# A nanobody against Fe2+ transport system protein A

A loop methionine, gripped by both side chain and backbone, marks the site where this nanobody meets Fe2+ transport system protein A from Rhodospirillales. Every structure and every effect on binding described here is computed, not measured.

Target: MIDDCNDCCGDTKNDKTLADLKAGEQSTIICISGDDSLKRRLSSMGVVKGTQISLDRKAPLGDPRAYELMGYKLSLRQAEAKQIVIEG

Starting nanobody: EVQLVESGGGVVQPGGSLRLSCAASGSISSNNVMAWYRQAPGKQRELVALITYSGKTYSADSVKGRFTISRVNAKDTVYLQMNSLRPEDTALYYCYMIEIGDYYNEEYWGQGTLVTVSS

This is the structural model for those sequences.
Amino acid sequence: MIDDCNDCCGDTKNDKTLADLKAGEQSTIICISGDDSLKRRLSSMGVVKGTQISLDRKAPLGDPRAYELMGYKLSLRQAEAKQIVIEG
Amino acid sequence: EVQLVESGGGVVQPGGSLRLSCAASGSISSNNVMAWYRQAPGKQRELVALITYSGKTYSADSVKGRFTISRVNAKDTVYLQMNSLRPEDTALYYCYMIEIGDYYNEEYWGQGTLVTVSS
């Protein structure tokens, strides 16, 4: 397990996730609740605790959706986005 | 196809410095993240630092303040400046790239360059 600091602790069932981010909104990543394989892959793309992430104001409804982080765009499926806990 | 070639590893004393380099070659898109991973004997491979094409960086807490990642996009080359080296930094250091596509991502790994920190 490469990055345990991205683990979610405690109850996350009511937490806001990246799937809940609305077009034009920005938030900060708190943790990733998925399995170790998902955590490792997302971390390699810069999806780590403390990273600012946003959804374009003109983002269409659909799957996957393009998010912006660390100066680039990353498409994530909603199943993945549901596992990324954010502030708010 | 992308190939990654690391260089700059070696043996240094505690407190010393090394600079690792990794040159990427082949058909490289601009939508990529480059990184350094390391693996010490008997341990899991861990992310050390990453840098996006636009130059934004992340470093593991264990190396913050001591290691600096940088890149020169015109050369498709990433660097790791390692200062204040400690025996626990001894590991095989791997260059890594992930290309971010519309439908899939493609990962590439180098062969690794050995860093040994011993007194």
């Amino acid at each position: 397990m490469i990055d345990d600091c991205n683990d979610c602790c405690g109850d996350t069932k009511n937490d806001k996730t990246l799937a809940d981010l609305k077009a034009g909104e920005q938030s900060t990543i708190i943790c990733i609740s998925g399995d170790d394989s998902l955590k490792r892959r997302l971390s390699s793309m810069g999806v780590v605790k403390g990273t600012q992430i946003s959804l374009d104001r003109k983002a269409p409804l659909g799957d996957p959706r393009a998010y912006e982080l660390m100066g680039y765009k990353l498409s994530l499926r909603q199943a993945e986005a549901k596992q990324i806990v954010i502030e708010g | 196809e992308v190939q990654l070639v690391e260089s700059g590893g070696g043996v240094v004393q505690p407190g010393g410095s090394l600079r690792l380099s990794c040159a990427a070659s082949g058909s490289i898109s601009s939508n990529n993240v480059m990184a350094w991973y390391r693996q010490a004997p008997g341990k899991q491979r861990e992310l050390v630092a990453l840098i996006t094409y636009s130059g934004k960086t992340y470093s593991a807490d264990s190396v913050k303040g001591r290691f600096t990642i940088s890149r020169v996009n015109a050369k498709d080359t990433v660097y790791l400046q390692m200062n204040s080296l400690r025996p626990e930094d001894t590991a095989l250091y791997y260059c890594y790239m992930i290309e971010i596509g519309d439908y899939y991502n493609e990962e590439y790994w180098g062969q690794g360059t050995l860093v040994t920190v011993s007194s």

Numbering runs sequentially along each chain, not by an antibody scheme. The methionine is target Met70, initially surrounded by the binder's CDR2. Nearby, CDR1 touches target Tyr72, while CDR3 and the framework meet the target helix bearing Ser44 and Met45. All mutations are in the binder, and each variant is built on and compared with the running best.

## The methionine loop and its neighbours

Q: What does Thr52Ser/Lys56Asn do in CDR2?

A: Computed binding drops sharply. Thr52 hydrogen-bonds to the target Met70 backbone and packs against Met70 and Tyr72, while Lys56 lies along Met70. Both replacements are shorter and may cover less of the methionine, but the variant has no reliable pose to confirm this.

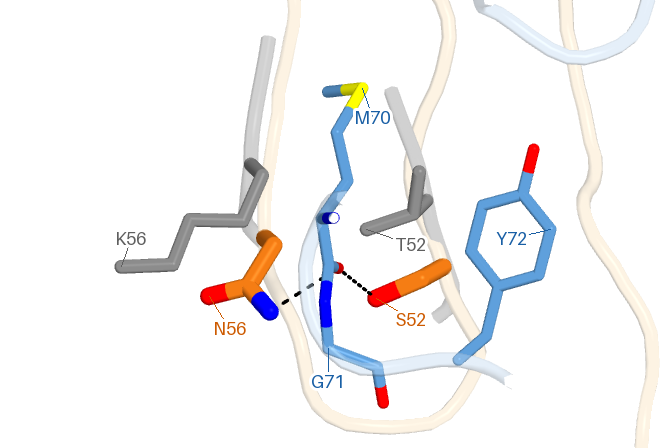
Thr52Ser/Lys56Asn beside target Met70, Gly71 and Tyr72, with old side chains gray, new ones orange and target residues blue. Throughout, dashed lines are the polar contacts of just the one model drawn; the text follows the consensus of the predictions, so the two can differ.

Q: How does Val33Tyr/Ile100Val fare?

A: It ranks far worse. CDR1's Val33 touches target Tyr72, and CDR3's Ile100 rests on target Met45, Tyr72 and Leu74. Tyrosine could crowd this hydrophobic patch and valine could underfill it, though the new arrangement is uncertain.

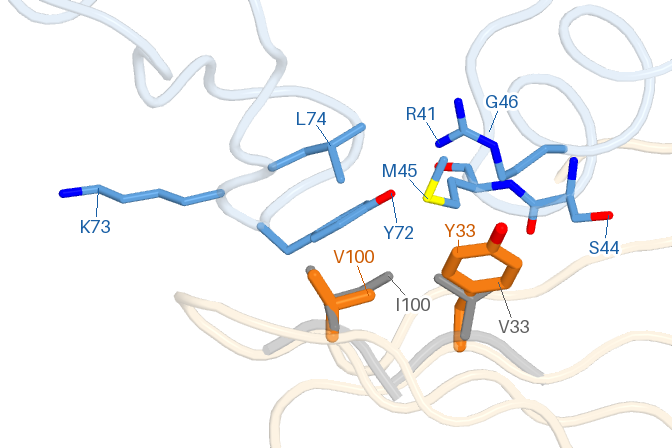
Val33Tyr/Ile100Val laid onto the earlier pose, near target Met45, Tyr72 and Leu74.

Q: What about Thr52Ser/Ile98Val/Glu99Asn?

A: Computed binding falls steeply, with no trustworthy pose. The mutations trim carbon from Thr52, against target Met70 and Tyr72, and from CDR3's Ile98, against target Met45, possibly loosening both contacts. Glu99 has no steady partner on the target.

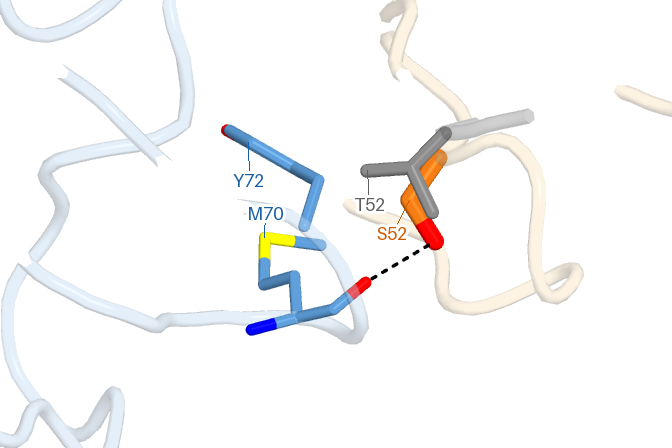
Thr52Ser beside target Met70 and Tyr72.

Q: Where does Leu50Pro/Ser54Asn/Lys56Arg rank?

A: Far below the running best. All three original CDR2 residues meet target Met70, Ser54 through a hydrogen bond to its backbone, and Leu50 also touches target Gly46. Proline might distort the strand leading into the loop, but the model cannot place the variant convincingly.

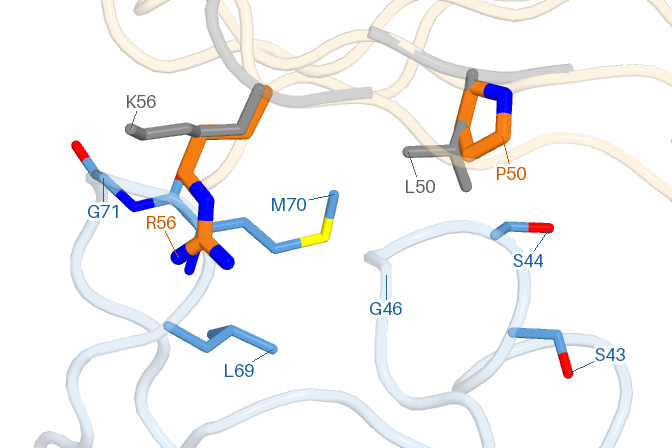
Leu50Pro/Lys56Arg laid onto the earlier pose, near target Gly46 and Met70.

Q: What follows from Leu50Phe/Asn105Gly?

A: A much worse rank and an unresolved pose. A rigid ring may fit poorly where Leu50 meets target Gly46 and Met70. Asn105 only grazes target Met45, although glycine there could make CDR3 floppier.

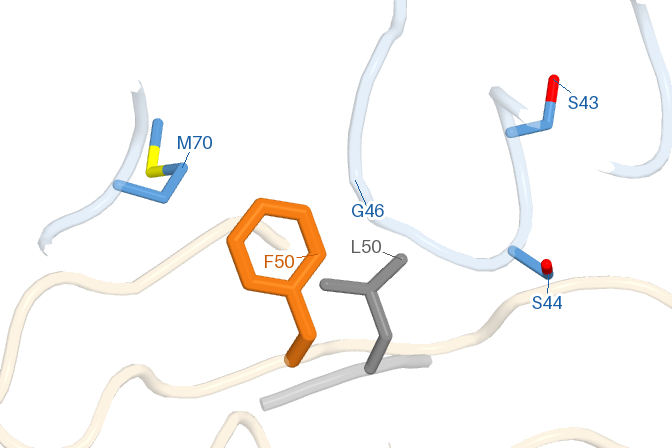
Leu50Phe near target Ser44, Gly46 and Met70.

Q: How do the phenylalanines of Thr52Phe/Tyr58Phe perform?

A: Computed binding goes far down. CDR2's Tyr58, which packs on target Val48, loses only its hydroxyl. The bulky ring replacing Thr52 against target Met70 and Tyr72 is the more drastic change, though without a dependable pose crowding remains a guess.

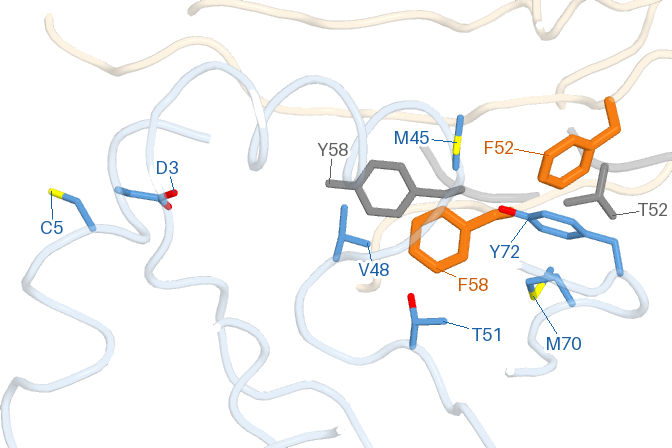
Thr52Phe/Tyr58Phe near target Val48, Met70 and Tyr72.

Q: What happens with Val33Thr/Ser54Phe/Lys56Leu?

A: The variant ranks much worse and finds no settled position. It puts a polar group where Val33 touches target Tyr72, and hydrophobic side chains where Ser54 and Lys56 meet target Met70. Any of these could be responsible.

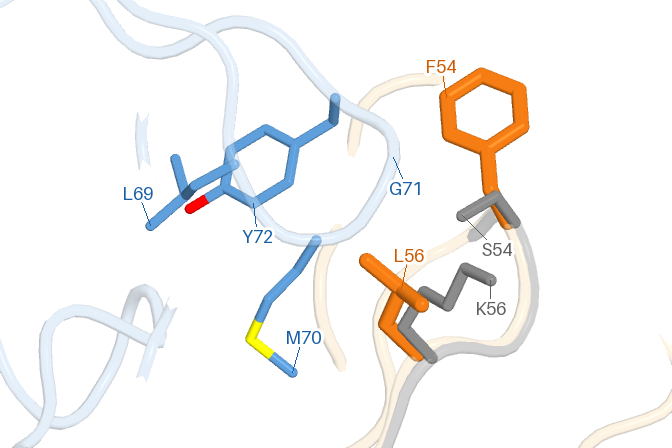
Ser54Phe/Lys56Leu laid onto the earlier pose, near target Met70, Gly71 and Tyr72.

Q: And Leu50His/Thr57Tyr?

A: Computed binding declines heavily, leaving the pose in doubt. Histidine brings a polar ring to Leu50's nonpolar contact with target Gly46 and Met70, a plausible mismatch. Thr57, in CDR2, scarcely reaches that methionine.

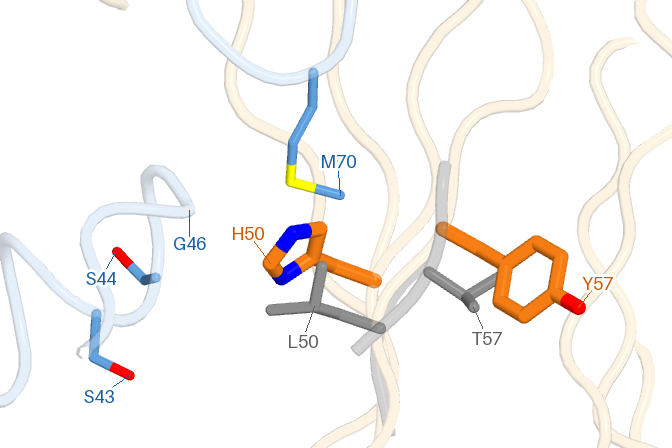
Leu50His/Thr57Tyr near target Gly46 and Met70.

## Both flanks of the site

Q: What does Ser54Gln/Asn105His change?

A: Computed binding goes up, and this becomes the running best. Position 54 trades its hydrogen bond to the target Met70 backbone for packing on target Gly71 and Tyr72. His105 packs on target Arg41, where asparagine only brushed Met45. Ile100 loses target Leu74, but the reach of the larger polar side chains may compensate; their separate contributions are unknown.

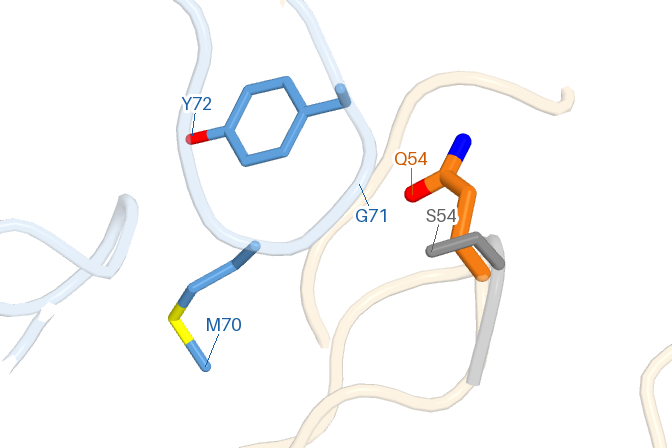
Ser54Gln beside target Met70, Gly71 and Tyr72.

Q: How does Asn31His/Thr52Asn/Tyr58Phe compare?

A: It ranks far worse, with no credible pose. CDR1's Asn31 skims target Tyr72 and Lys73, and Tyr58 now rests on target Cys5 and Val48. Asparagine may be too polar to replace Thr52's packing against target Met70 and Tyr72.

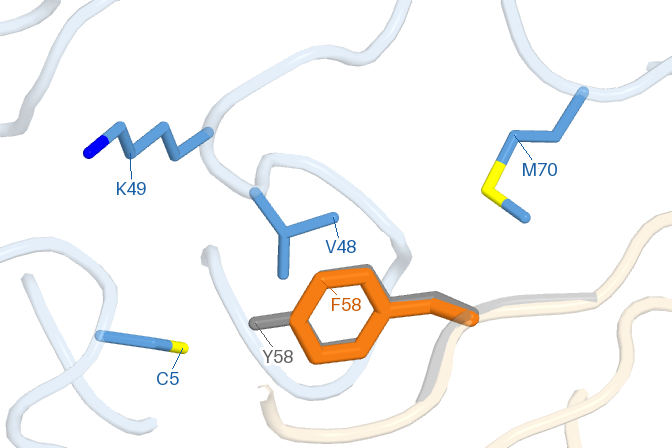
Tyr58Phe laid onto the earlier pose, near target Cys5, Val48 and Met70.

Q: What comes of Leu50Ile/Tyr103Arg?

A: A large fall in computed binding, and an uncertain pose. Isoleucine keeps the hydrophobic character of Leu50, which touches target Gly46 and Met70, and CDR3's Tyr103 has no steady contact to lose. The contacts do not explain this result.

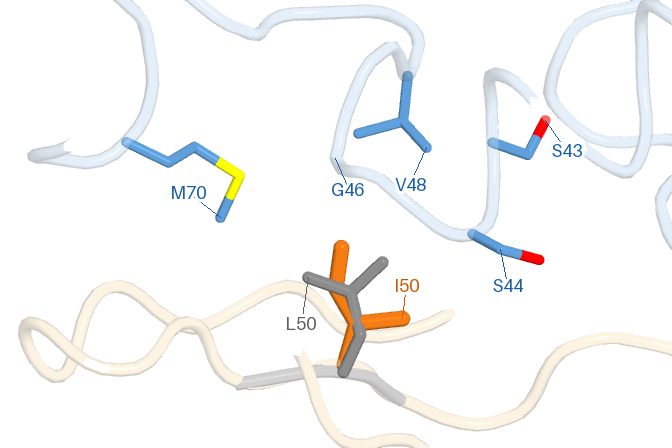
Leu50Ile laid onto the earlier pose, near target Gly46 and Met70.

Q: What is the effect of Tyr58Asp/Asp102Asn?

A: The rank drops a long way, and the complex is poorly defined. A short, charged aspartate seems ill suited to replace a ring lying on target Cys5 and Val48. Asp102, in CDR3, barely reaches target Ser75.

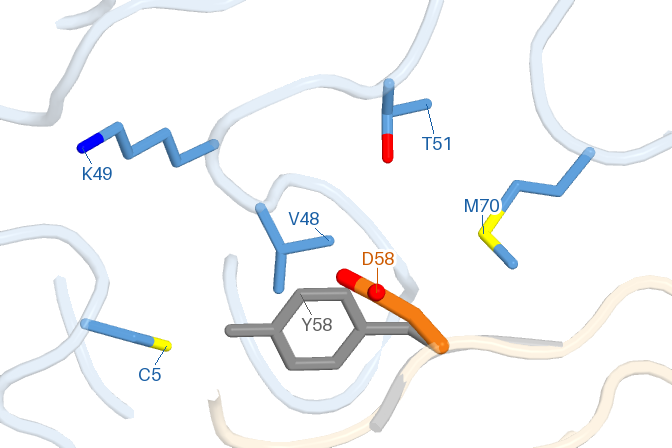
Tyr58Asp laid onto the earlier pose, near target Cys5 and Val48.

Q: How does Lys56Arg/Tyr58Lys/Tyr96Gly do?

A: Much worse in the ranking, without a reliable pose. Arginine replaces the lysine on target Met70, and two rings disappear: Tyr58 from target Cys5 and Val48, and CDR3's Tyr96 from target Ser44. Lost packing is a plausible cause.

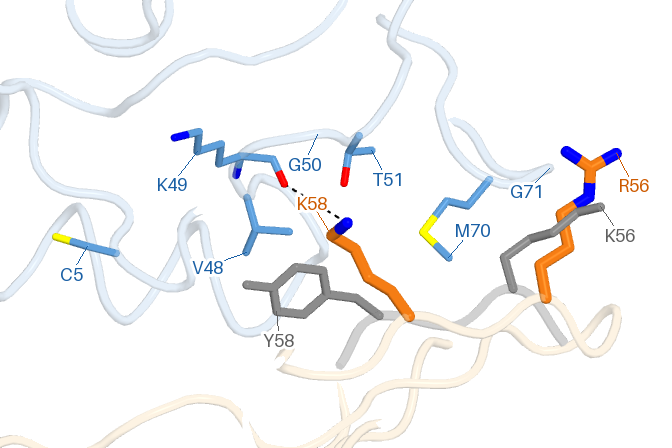
Lys56Arg/Tyr58Lys near target Cys5, Val48 and Met70.

Q: What about Val33Ile/His105Ala?

A: Computed binding is far lower. Val33, now against target Met45 and Tyr72, may have no room to grow, and alanine probably cannot reach target Arg41 as His105 does. The pose is too uncertain to tell.

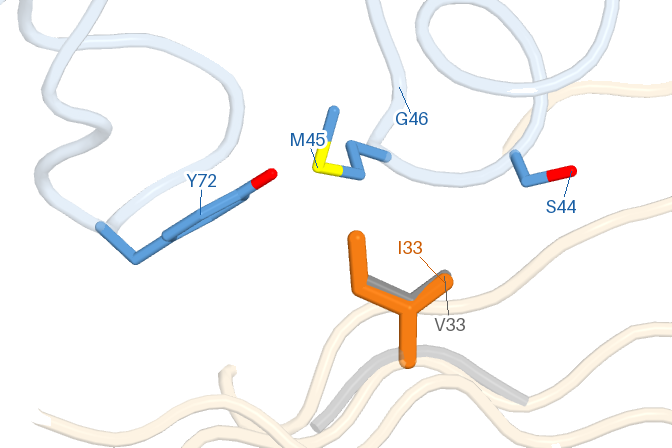
Val33Ile laid onto the earlier pose, near target Met45 and Tyr72.

Q: Where does Thr57Trp/Tyr58Ile/Ile98Trp land?

A: Far behind the running best, with no clear pose. Tryptophans replace Thr57, at the edge of target Met70, and Ile98, on target Met45, where bulk could obstruct packing. The ring over target Cys5 and Val48 also goes.

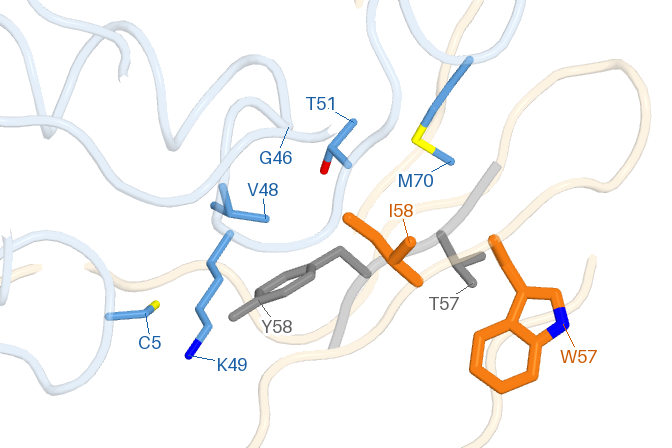
Thr57Trp/Tyr58Ile near target Cys5, Val48 and Met70.

## CDR2 and the CDR3 loop

Q: What does Thr52Pro/Lys56Asn/Tyr103Arg do?

A: It ranks better and becomes the running best. Pro52 gives up threonine's hydrogen bond but still packs on target Met70 and Tyr72. Asn56 keeps the Met70 packing and adds a backbone-to-backbone hydrogen bond there.

Where tyrosine had no steady contact, Arg103 forms a salt bridge with target Asp63, hydrogen-bonds to its backbone and packs on target Pro64 and Arg77. Its own backbone also bonds to Arg77. Elsewhere, Leu50, Ile98 and Ile100 gain target Ser44, Arg41 and Leu74 respectively, while Gln54 leaves target Gly71. Lys56Asn and Tyr103Arg each appeared in a much poorer variant, so the combination seems to matter.

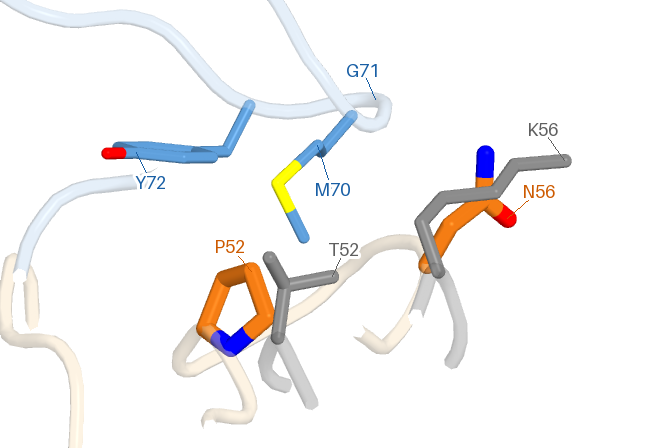
Thr52Pro/Lys56Asn beside target Met70, Gly71 and Tyr72.

Q: What results from Leu50Ile/Tyr58Phe/Tyr96Leu?

A: Computed binding rises, giving a new running best. Ile50 keeps target Met70 but releases Ser44 and Gly46, and Phe58 reaches Met70 as well as target Val48. Leu96 loses tyrosine's hydrogen bond and packing with target Ser44, only grazing it and Arg40.

The binder's framework Tyr37 now packs on both those helix residues, perhaps using the freed space. Pro52 loses target Met70, and Ile98 loses target Arg41. Leu50Ile and Tyr58Phe featured in poorer variants, so their value probably depends on their surroundings.

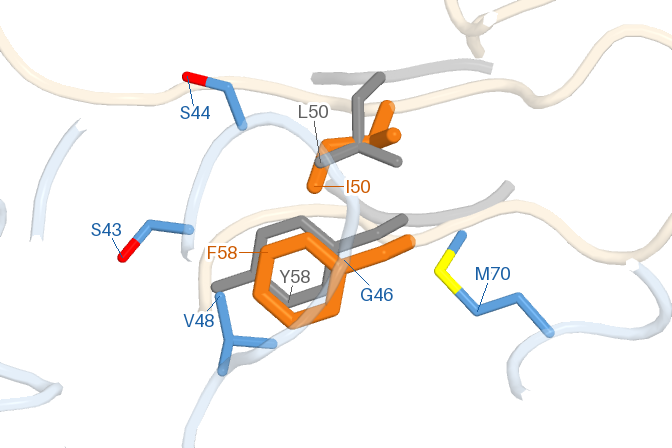
Leu50Ile/Tyr58Phe near target Ser44, Val48 and Met70.

Q: How does Thr57Phe/Phe58Pro/Ile98Thr fare?

A: It ranks far worse, and the pose shifts. Phe57 spreads over target Val48, Gly50, Thr51 and Met70, where threonine hardly touched, and Pro52 regains Met70. Pro58, however, has no steady contact. Thr98 exchanges packing on target Ser44 and Met45 for a hydrogen bond to the Ser44 backbone.

Tyr37 swaps its hold on target Arg40 and Ser44 for hydrogen bonds to target Ser43 and the Ser44 backbone. The new contacts apparently cannot replace the lost packing.

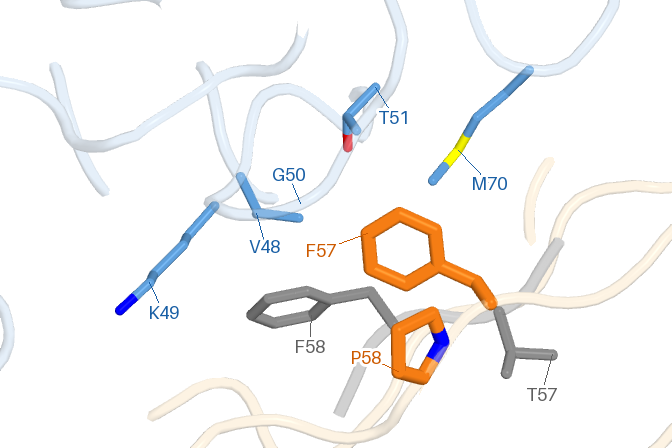
Thr57Phe/Phe58Pro near target Val48, Gly50, Thr51 and Met70, with the old binder laid onto the new pose.

## The whole interface

The best design carries Ser54Gln/Asn105His, Thr52Pro/Lys56Asn/Tyr103Arg and Leu50Ile/Tyr58Phe/Tyr96Leu. It ranks far better than the start, with a confidently predicted interface.

Final nanobody: EVQLVESGGGVVQPGGSLRLSCAASGSISSNNVMAWYRQAPGKQRELVAIIPYQGNTFSADSVKGRFTISRVNAKDTVYLQMNSLRPEDTALYYCLMIEIGDRYHEEYWGQGTLVTVSS

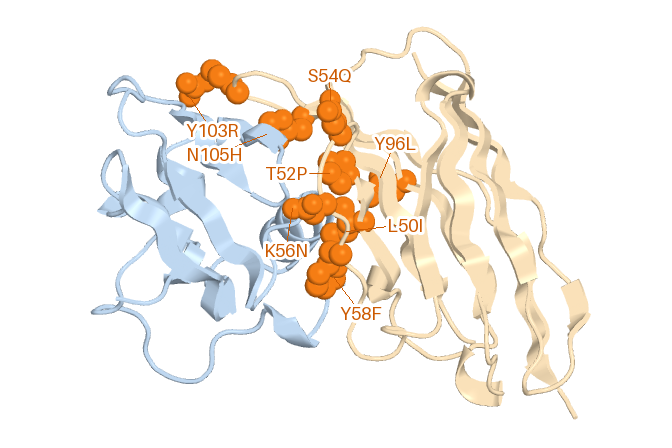
The final complex, with the target pale blue, the binder pale orange and side chains that differ from the start as orange spheres.

The predictions favor hydrophobic cover for target Met70 from binder Ile50 and Phe58, with Asn56 pairing to its backbone. They favor compact nonpolar side chains, Val33 and Pro52, against target Tyr72, and isoleucines at 98 and 100 over target Met45.

Around this core they favor matched polar partners. Binder Arg103 pairs with target Asp63, Glu107 with target Arg40, and Tyr37 with target Ser44. His105 packs on target Met45 and Leu74 and hydrogen-bonds to the target Ser75 backbone.

The predictions disfavor variants with rings at binder positions 50 or 57, an aromatic at 52, no aromatic at 58, or replacements at 33, 98 or 100. Because every variant combines mutations, these are cautions about combinations, and a mutation from a poorly ranked variant can still suit different neighbours.